Reworking a minibinder against an Anaerocolumna protein of unknown function

The surface that the binder covered ran from one face of a target helix across neighbouring strands and loops, mixing greasy side chains with charged ones and exposed backbone. The target was an Anaerocolumna domain of unknown function, possibly part of a larger protein, and the binder was a helical miniprotein of 94 residues. All structures here were computed rather than measured, as was every verdict on whether binding went up, went down or held.

Target sequence: MKEEIGFKELEKNIETTIYEGILKLGYNPDEALSIYYDLDLLNYLLQKDFIHNIQCLDHLQEFITYVNPRLYNIDILLEKGRFKFTVPKEGIAYIYKENQNNNFLTELIKLVKTHNFTLEDVLAVFGHYSNEFVCEEMNNSEFQYVIYFKDSNIDKFKYCFSFDEMGGYYHRLLDYSFNRIMEE

Starting binder: NLMGMLQLALDVLEFLNEEEFTPYIKELRELIKELRKAKGDEKKKKEIKKRLVKILKEAIDIIENPEDGEEDEDSPDAKQGKRGAELLKEILKQ

Folding the sequences together gives this model.
């Protein structure tokens, strides 16, 4: 039960990360894709406190079985202290197809690709999907704002933005260890 | 145009997420900041473009010429890198 919650969180992070890549760079049906996680991010997502990478890698063998019906036979390797997740082309195809109706993320990434978007543009995208979202101004050097829905059933990620006179930057914070940044 | 080129290069390298690209990612972020401050300064824009071209050529070289222990050309990593290199080459042609 607790392990299944962590596995769902990790699977969703993988799906969102890959789908953002597809939206930004284009879909190629003949390719597997690899993404990387560090131990701190995996502990956060899995709700674990592994100290050693090999303990986490052993636990992730159960995750491979858990996602097989959807992502097929993913491969997880430890490379230079990072966990490399390789999703086969069949799993990539599942992610692409499953997210065709993810209108929020599609609309958001379409906006951020313009590179000339404003905070108001971002808030409008969130507002299309809920009146109850949070926009917090942050006091750190990595980003200016974090925006997320109060209702995690709509979308559970926190989206980070920085702006200057010419436009904005977007970062999905979970890839960059949001909790670690907030504790600094 | 130049801003779009910088931002696409950054998107590609961040997605590939190889350790060797970390200094290039940092430099691209600096170039974007410099370009935003360089409104109307064509000399600065030319300098920024030269630095972008250098980054693109070096990143492409890293992708296409892996060190000893080269992976299988058909591996997922090799195919992902080739697509990344193709996108970077498209930027370089501009």
């Amino acid at each position: 039960m607790k392990e299944e919650i962590g596995f769902k969180e990790l699977e969703k992070n993988i799906e969102t990360t890959i789908y953002e890549g597809i939206l930004k760079l284009g879909y190629n049906p003949d390719e597997a894709l690899s993404i990387y996680y560090d131990l701190d991010l995996l502990n956060y997502l899995l709700q674990k406190d592994f100290i050693h990478n090999i303990q986490c890698l052993d636990h992730l063998q159960e995750f491979i079985t858990y996602v097989n019906p959807r992502l097929y036979n993913i491969d997880i390797l430890l490379e230079k202290g990072r966990f490399k997740f390789t999703v086969p082309k069949e799993g990539i195809a599942y992610i692409y197809k499953e997210n065709q109706n993810n209108n929020f993320l599609t609309e958001l990434i379409k906006l951020v690709k313009t590179h000339n978007f404003t905070l108001e543009d971002v808030l409008a995208v969130f507002g299309h999907y809920s009146n109850e979202f949070v926009c917090e101004e942050m006091n750190n050097s990595e980003f200016q704002y974090v925006i997320y829905f109060k209702d995690s059933n709509i979308d559970k990620f926190k989206y980070c933005f920085s702006f200057d006179e010419m436009g904005g930057y977007y970062h999905r914070l979970l890839d960059y260890s949001f909790n670690r940044i907030m504790e600094e | 145009n130049l801003m779009g080129m910088l931002q696409l290069a950054l998107d590609v390298l961040e997605f590939l997420n190889e350790e060797e690209f970390t200094p290039y990612i940092k430099e691209l972020r600096e170039l974007i900041k410099e370009l935003r401050k360089a409104k109307g300064d064509e000399k600065k824009k030319k300098e920024i473009k030269k630095r972008l071209v250098k980054i693109l050529k070096e990143a492409i070289d890293i992708i296409e010429n892996p060190e000893d222990g080269e992976e299988d050309e058909d591996s997922p990593d090799a195919k992902q890198g080739k697509r990344g290199a193709e996108l970077l080459k498209e930027i370089l042609k501009q």

At the start, the binder's first and fourth helices lay against the target around L25, while its second helix reached target M166 and Y169. Each candidate was made from the best design so far, the incumbent, and compared with it. All replacements were in the binder.

1. F15I with R83S sent predicted binding downward. Binder F15, in the first helix, had rested against target G21, L25 and L33, while R83, in the fourth, hydrogen-bonded to the backbone of target L25 and G26. The candidate could not be placed reliably on the target. Both new side chains were smaller, so lost reach was plausible at either site. The incumbent stayed.

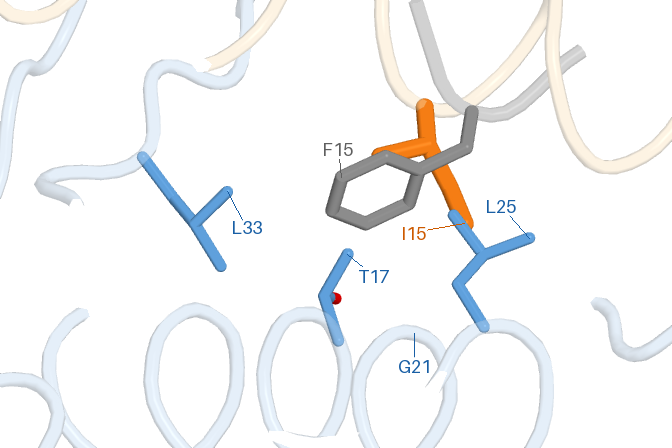
F15I beside target T17, G21, L25 and L33, with the old side chain gray, the new one orange and target residues blue. In every panel, a dashed line is a polar contact in that particular model; the description keeps to bonds found in a majority of the models.

2. With Q7Y and D77E, predicted affinity stayed about where it was. Binder Q7, in the first helix, had touched target H115, and D77, in the fourth, had a hydrogen bond to target S34 and a salt bridge to K84. Glutamate kept the charge, but with no dependable placement the tie said little about either position. Neither replacement was kept.

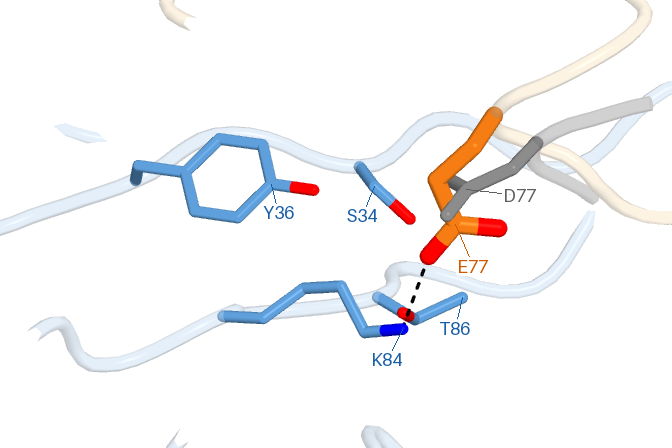
D77E with target S34, Y36, K84 and T86.

3. When the binder carried Q7R, E20Y, R29Q and I32V, its predicted affinity fell. Besides binder Q7 against target H115, these involved three second-helix residues: R29 had grazed target Y169 and H171, and E20 and I32 had no lasting contact. The binding geometry was uncertain and no single culprit stood out. The set was dropped.

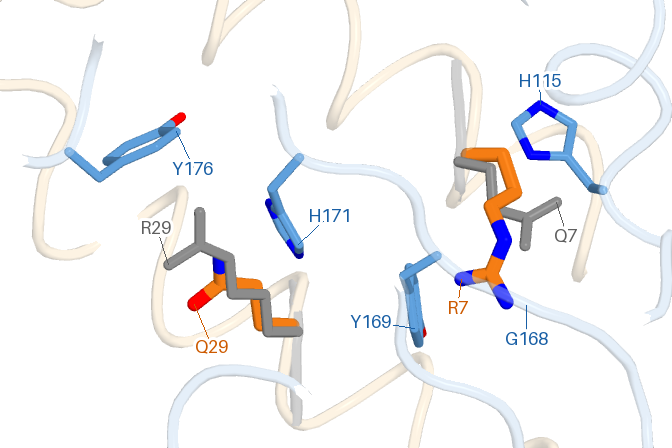
Q7R and R29Q, laid onto the earlier design's pose, near target H115, Y169 and H171.

4. As for the R29D and E71P candidate, it bound worse in the model and was discarded. Binder R29 had only brushed target Y169 and H171, and E71 sat in a loop without a stable partner. One replacement reversed a charge and the other stiffened the backbone, but the candidate had no trustworthy placement and the old contacts did not explain the loss.

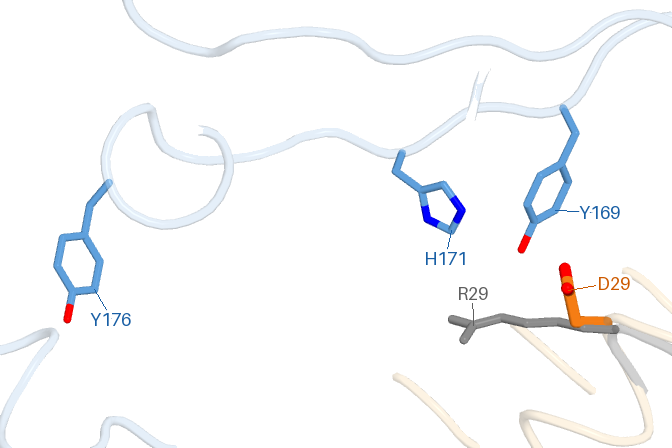
R29D near target Y169, H171 and Y176.

5. With I32V and D77Y, the binder was expected to bind far more tightly. Binder V32 met target Y169, which isoleucine had not steadily done. Y77 gave up the aspartate's links, instead lying against target K84 and T86 and hydrogen-bonding to T86. The whole binder shifted: its N1 bonded to the backbone of target H115, and its M3 reached target D164 and G168. The smaller valine may have allowed this seating, though it was not tested alone. This became the incumbent.

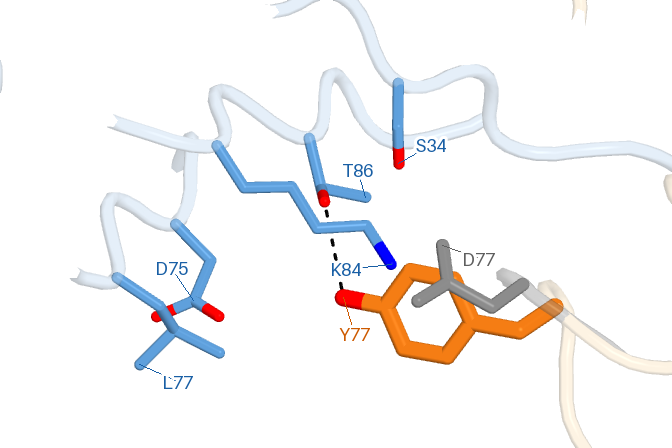
D77Y among target S34, L77, K84 and T86.

6. When N1I, E14H, R36S and K45G went into the incumbent, predicted binding declined steeply. Binder N1 had bonded to the target H115 backbone, E14 had skimmed target H171, R36 had touched target Q144, and K45, in the third helix, had a salt bridge to target E165. No reliable complex emerged. Removing several polar contacts and putting glycine in a helix could each have hurt. The incumbent stood.

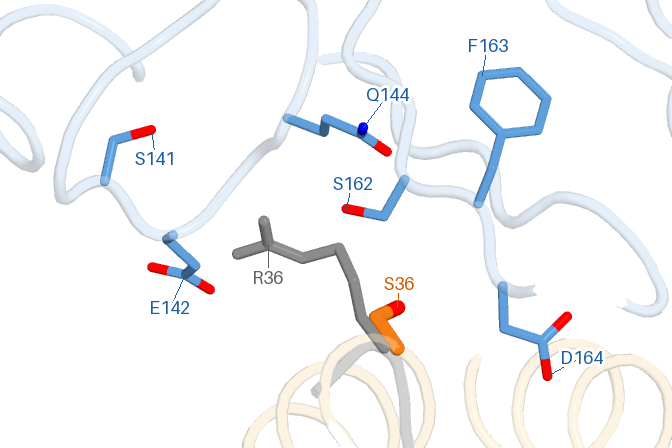
R36S, laid onto the earlier design's pose, near target S141, E142, Q144 and S162.

7. L8Q with Y77D moved predicted binding upward. In the first helix, binder L8 had lacked a steady partner, whereas Q8 hydrogen-bonded to target H115. Restored D77 traded the tyrosine's contacts for its earlier links to target S34 and K84, despite the like charge of target E79 nearby. This new incumbent differed from the start only by L8Q and I32V, so tyrosine at 77 was not needed to stay well ahead of the start.

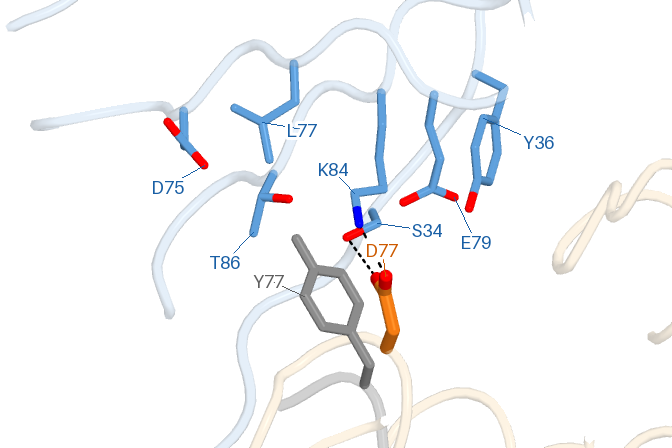
Y77D with target S34, E79, K84 and T86.

8. With M3L, R36H, R83K and L87N, predicted affinity rose. Binder L3 kept methionine's contacts with target D164, G168 and Y169. R36 had bonded to the target S141 backbone; the shorter H36 bonded to target S162 and the E142 backbone. K83 lay along target G26 and Y27, giving up arginine's bond to the L25 backbone, while N87 bonded to that backbone where leucine had only touched the residue. Binder R29 also gained a salt bridge to target E142. Better-matched hydrogen bonding may have helped, but credit belonged to the group, and all four were carried forward.

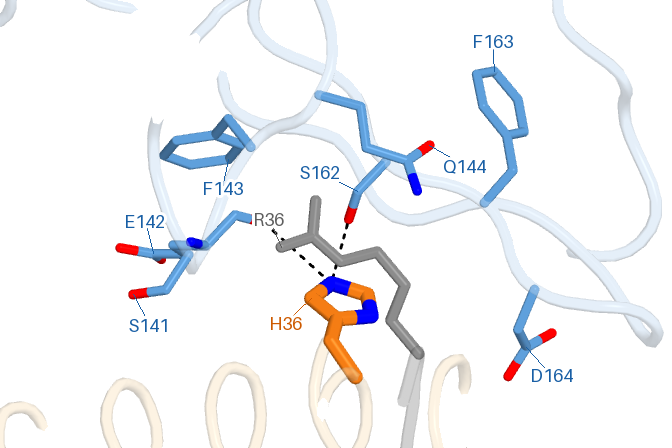
R36H beside target S141, E142, Q144 and S162.

9. Given T22F and H36R, the binder's predicted affinity dropped. Binder F22, in the second helix, only grazed target R82, where threonine had no steady contact. R36 still touched target E142 and S162 but lost histidine's hydrogen bonds to them, bonding to the S141 backbone instead. Either that exchange or a poorly buried phenylalanine could have been the cost. The incumbent remained.

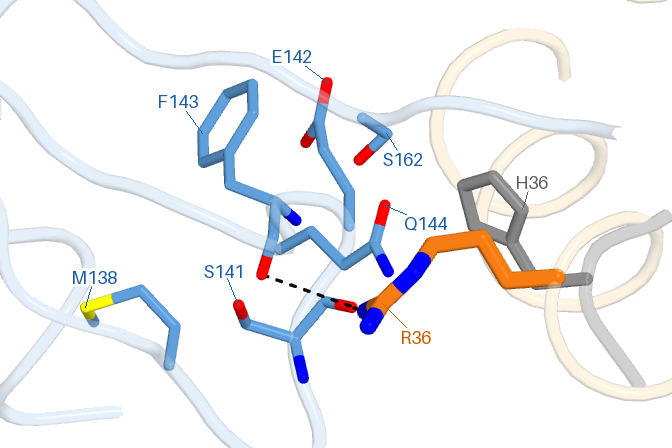
H36R with target S141, E142, Q144 and S162.

10. The H36R and R51K candidate was modelled as a weaker binder and set aside. Binder R36 bonded to the backbone of target N140 and S141 and left S162, while N87 lost its bond to target L25. Third-helix position 51 had no steady target contact with either side chain, so this was the best hint that histidine suited position 36 better than arginine.

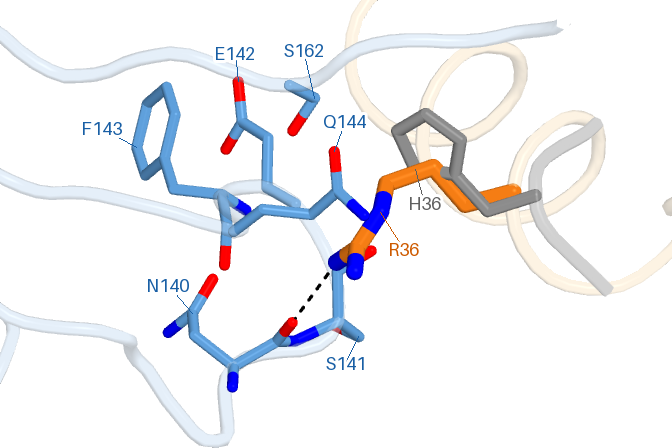
H36R near target N140, S141, E142 and S162.

11. With L10I and H36R, the binder was expected to bind far less tightly. Binder I10, in the first helix, still touched target Y169 as leucine had. R36 again turned to target N140 and S141, and binder K83 lost target G26. The contacts did not explain the size of the drop, though isoleucine's branching near the backbone may have sat badly in the helix. Both were rejected.

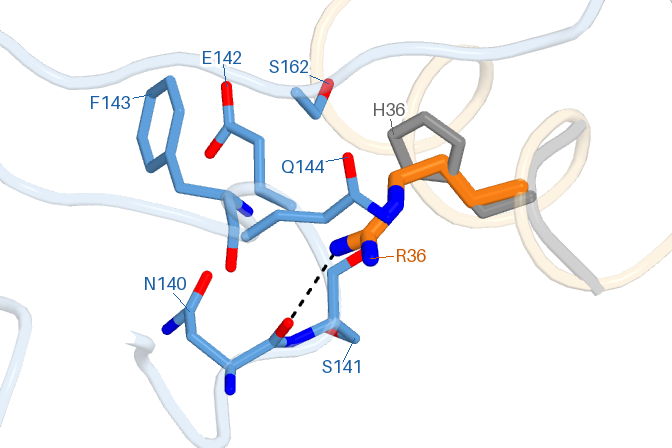
H36R alongside target N140, S141, E142 and Q144.

12. Once L3F, F15V, V32E and K83V were introduced, predicted binding deteriorated sharply. Binder F15 had spanned target G21, L25, Y27, L33 and I35; L3 and V32 had both met target Y169; and K83 had lain along target G26 and Y27. The model found no convincing placement. Shrinking the ring and putting a charge at a nonpolar contact were plausible causes, neither isolated. Nothing was kept.

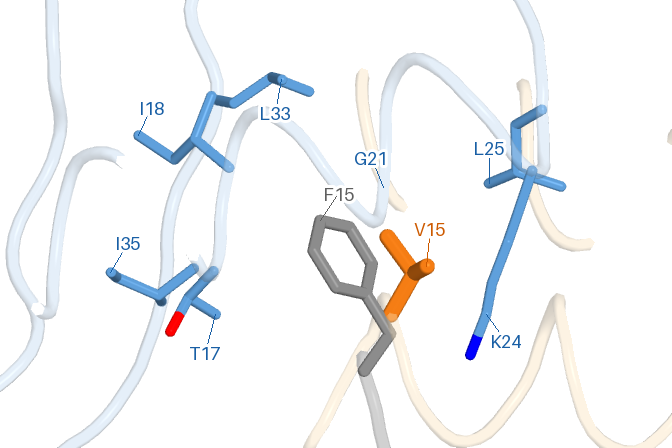
F15V facing target G21, L25, L33 and I35.

13. For E14R with R29L, predicted binding went a long way down. Binder R14, in the first helix, hydrogen-bonded to target Y169, where glutamate had merely skimmed H171. L29 could not keep arginine's salt bridge to target E142, and binder H36 also lost its snug contact with E142. New bonds, including binder K33 to E142, apparently did not compensate, and the incumbent held.

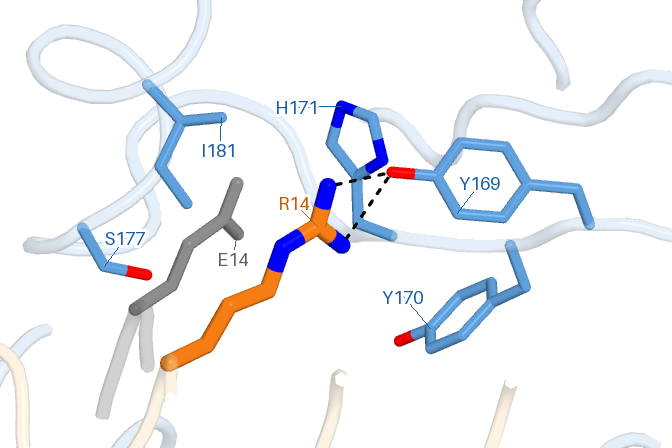
E14R near target Y169, Y170 and H171.

14. With L10A, E14K, V32I and K79L, computed affinity fell heavily. Binder L10 and V32 had both rested on target Y169, while E14 and fourth-helix K79 had only brushed target H171 and E31, respectively. No placement was reliable. Trimming one neighbour of Y169 and enlarging another may have spoiled the fit, though the charge changes could also have mattered. The candidate was dropped.

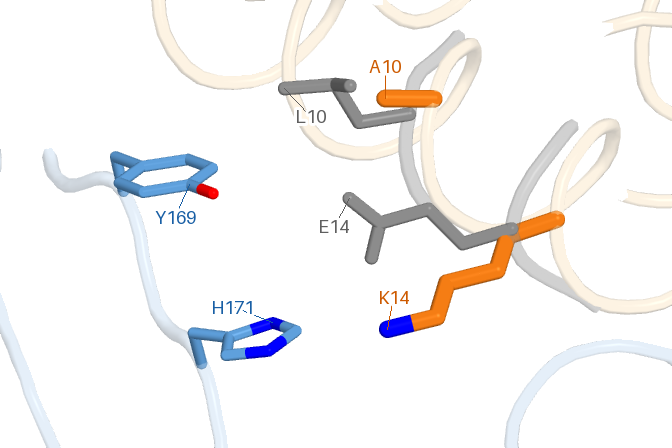
E14K and L10A beside target Y169 and H171.

15. With L10M and L16F on board, predicted affinity slipped below the incumbent's. Binder M10 only grazed target Y169, which leucine had met firmly. F16, in the first helix, remained as marginal to target Y27 and Y36 as leucine had been, and binder F15 lost target L33. Looser nonpolar contact seemed to outweigh new polar links to target R82 and E184. Neither replacement survived.

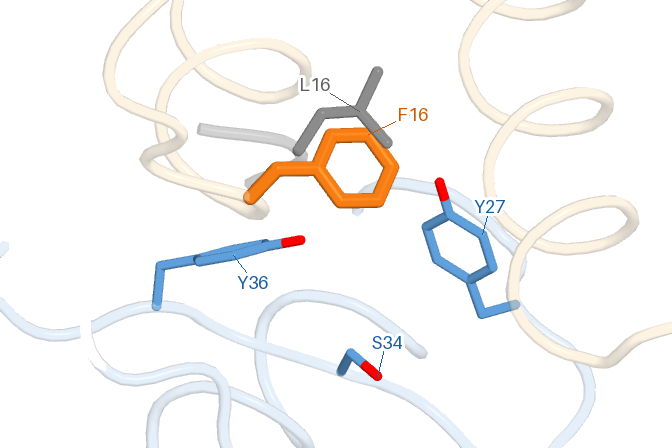
L16F near target Y27, S34 and Y36.

16. The E20P and Y24Q candidate also bound worse by prediction. Binder P20 lost glutamate's salt bridge to target K80, and binder E18 lost its hydrogen bond to target Y36. Binder position 24 had no steady target contact before or after. Proline or the missing tyrosine might have disturbed the second helix itself. The incumbent stayed.

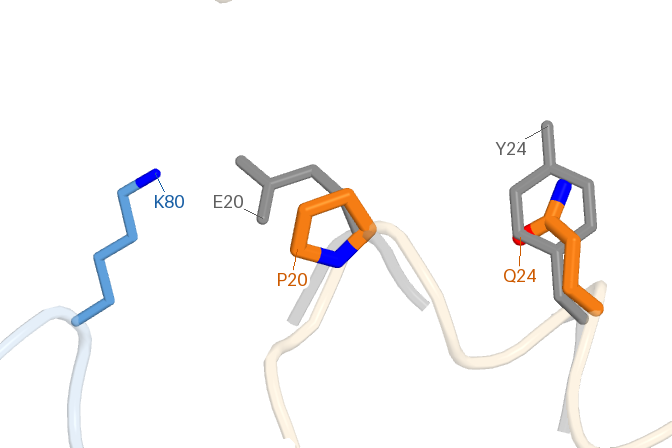
E20P and Y24Q with target K80.

17. With E20Q and K79R, the binder was expected to bind about as tightly as before. The links to target K80 and Y36 vanished again, but binder R79 formed a salt bridge to target E31, which lysine had only brushed, and binder N17 and T22 bonded to target R82. Gains may have offset losses, suggesting that the K80 bridge was replaceable. The incumbent was retained.

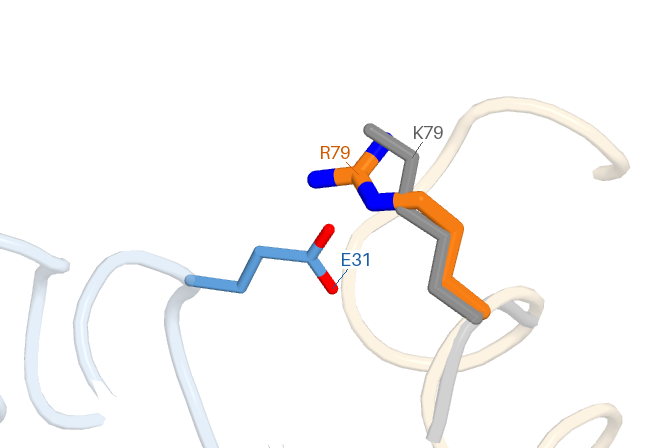
K79R beside target E31.

18. When K33N and D77E entered the incumbent, predicted binding declined. In the second helix, binder N33 kept lysine's contact with target S141 but not E142, and binder H36 also loosened against E142. E77 preserved aspartate's links to target S34 and K84. That pointed tentatively to position 33, though the two were not separated. Neither was adopted.

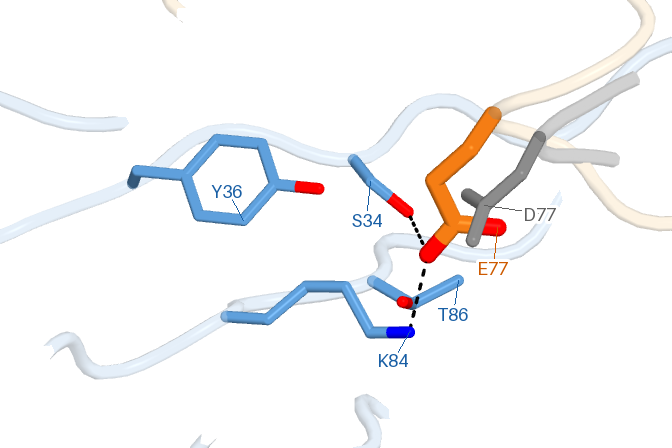
D77E among target S34, Y36, K84 and T86.

The best design overall was candidate 8, carrying M3L, L8Q, I32V, R36H, R83K and L87N. It was predicted to bind far better than the start, with a confidently modelled interface.

Final binder: NLLGMLQQALDVLEFLNEEEFTPYIKELRELVKELHKAKGDEKKKKEIKKRLVKILKEAIDIIENPEDGEEDEDSPDAKQGKKGAENLKEILKQ

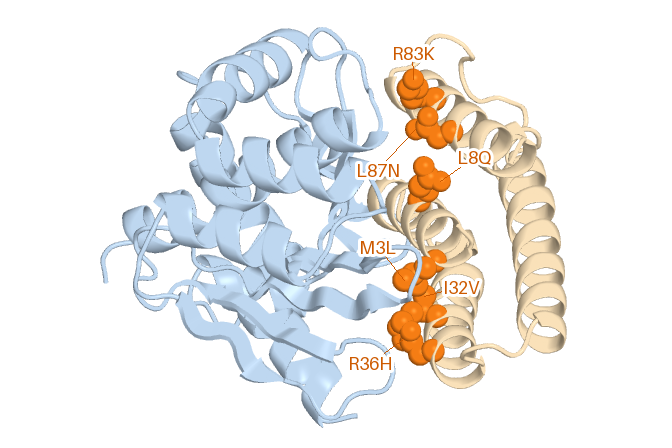
The final complex, with the target pale blue, the binder pale orange and side chains that differ from the start as orange spheres.

The predictions favored two nonpolar anchors: a large ring at binder F15 over target G21, L25, Y27, L33 and I35, and binder L3, L10 and V32 around target Y169. Around these they favored hydrogen-bonding side chains, with binder Q8 at target H115, H36 at target E142 and S162, and N87 at the target L25 backbone. The preferred design also set binder R29 and K33 near acidic target E142, K83 along target G26 and Y27, and acidic D11 and D77 opposite target K24 and K84.

What the predictions disfavored, always alongside other replacements, was shrinking binder F15, replacing L10, returning H36 to arginine, or removing the positive charge at 29 or 33. Binder positions 20 and 79 looked tolerant of conservative changes, and extra salt bridges at the rim did not by themselves signal tighter predicted binding.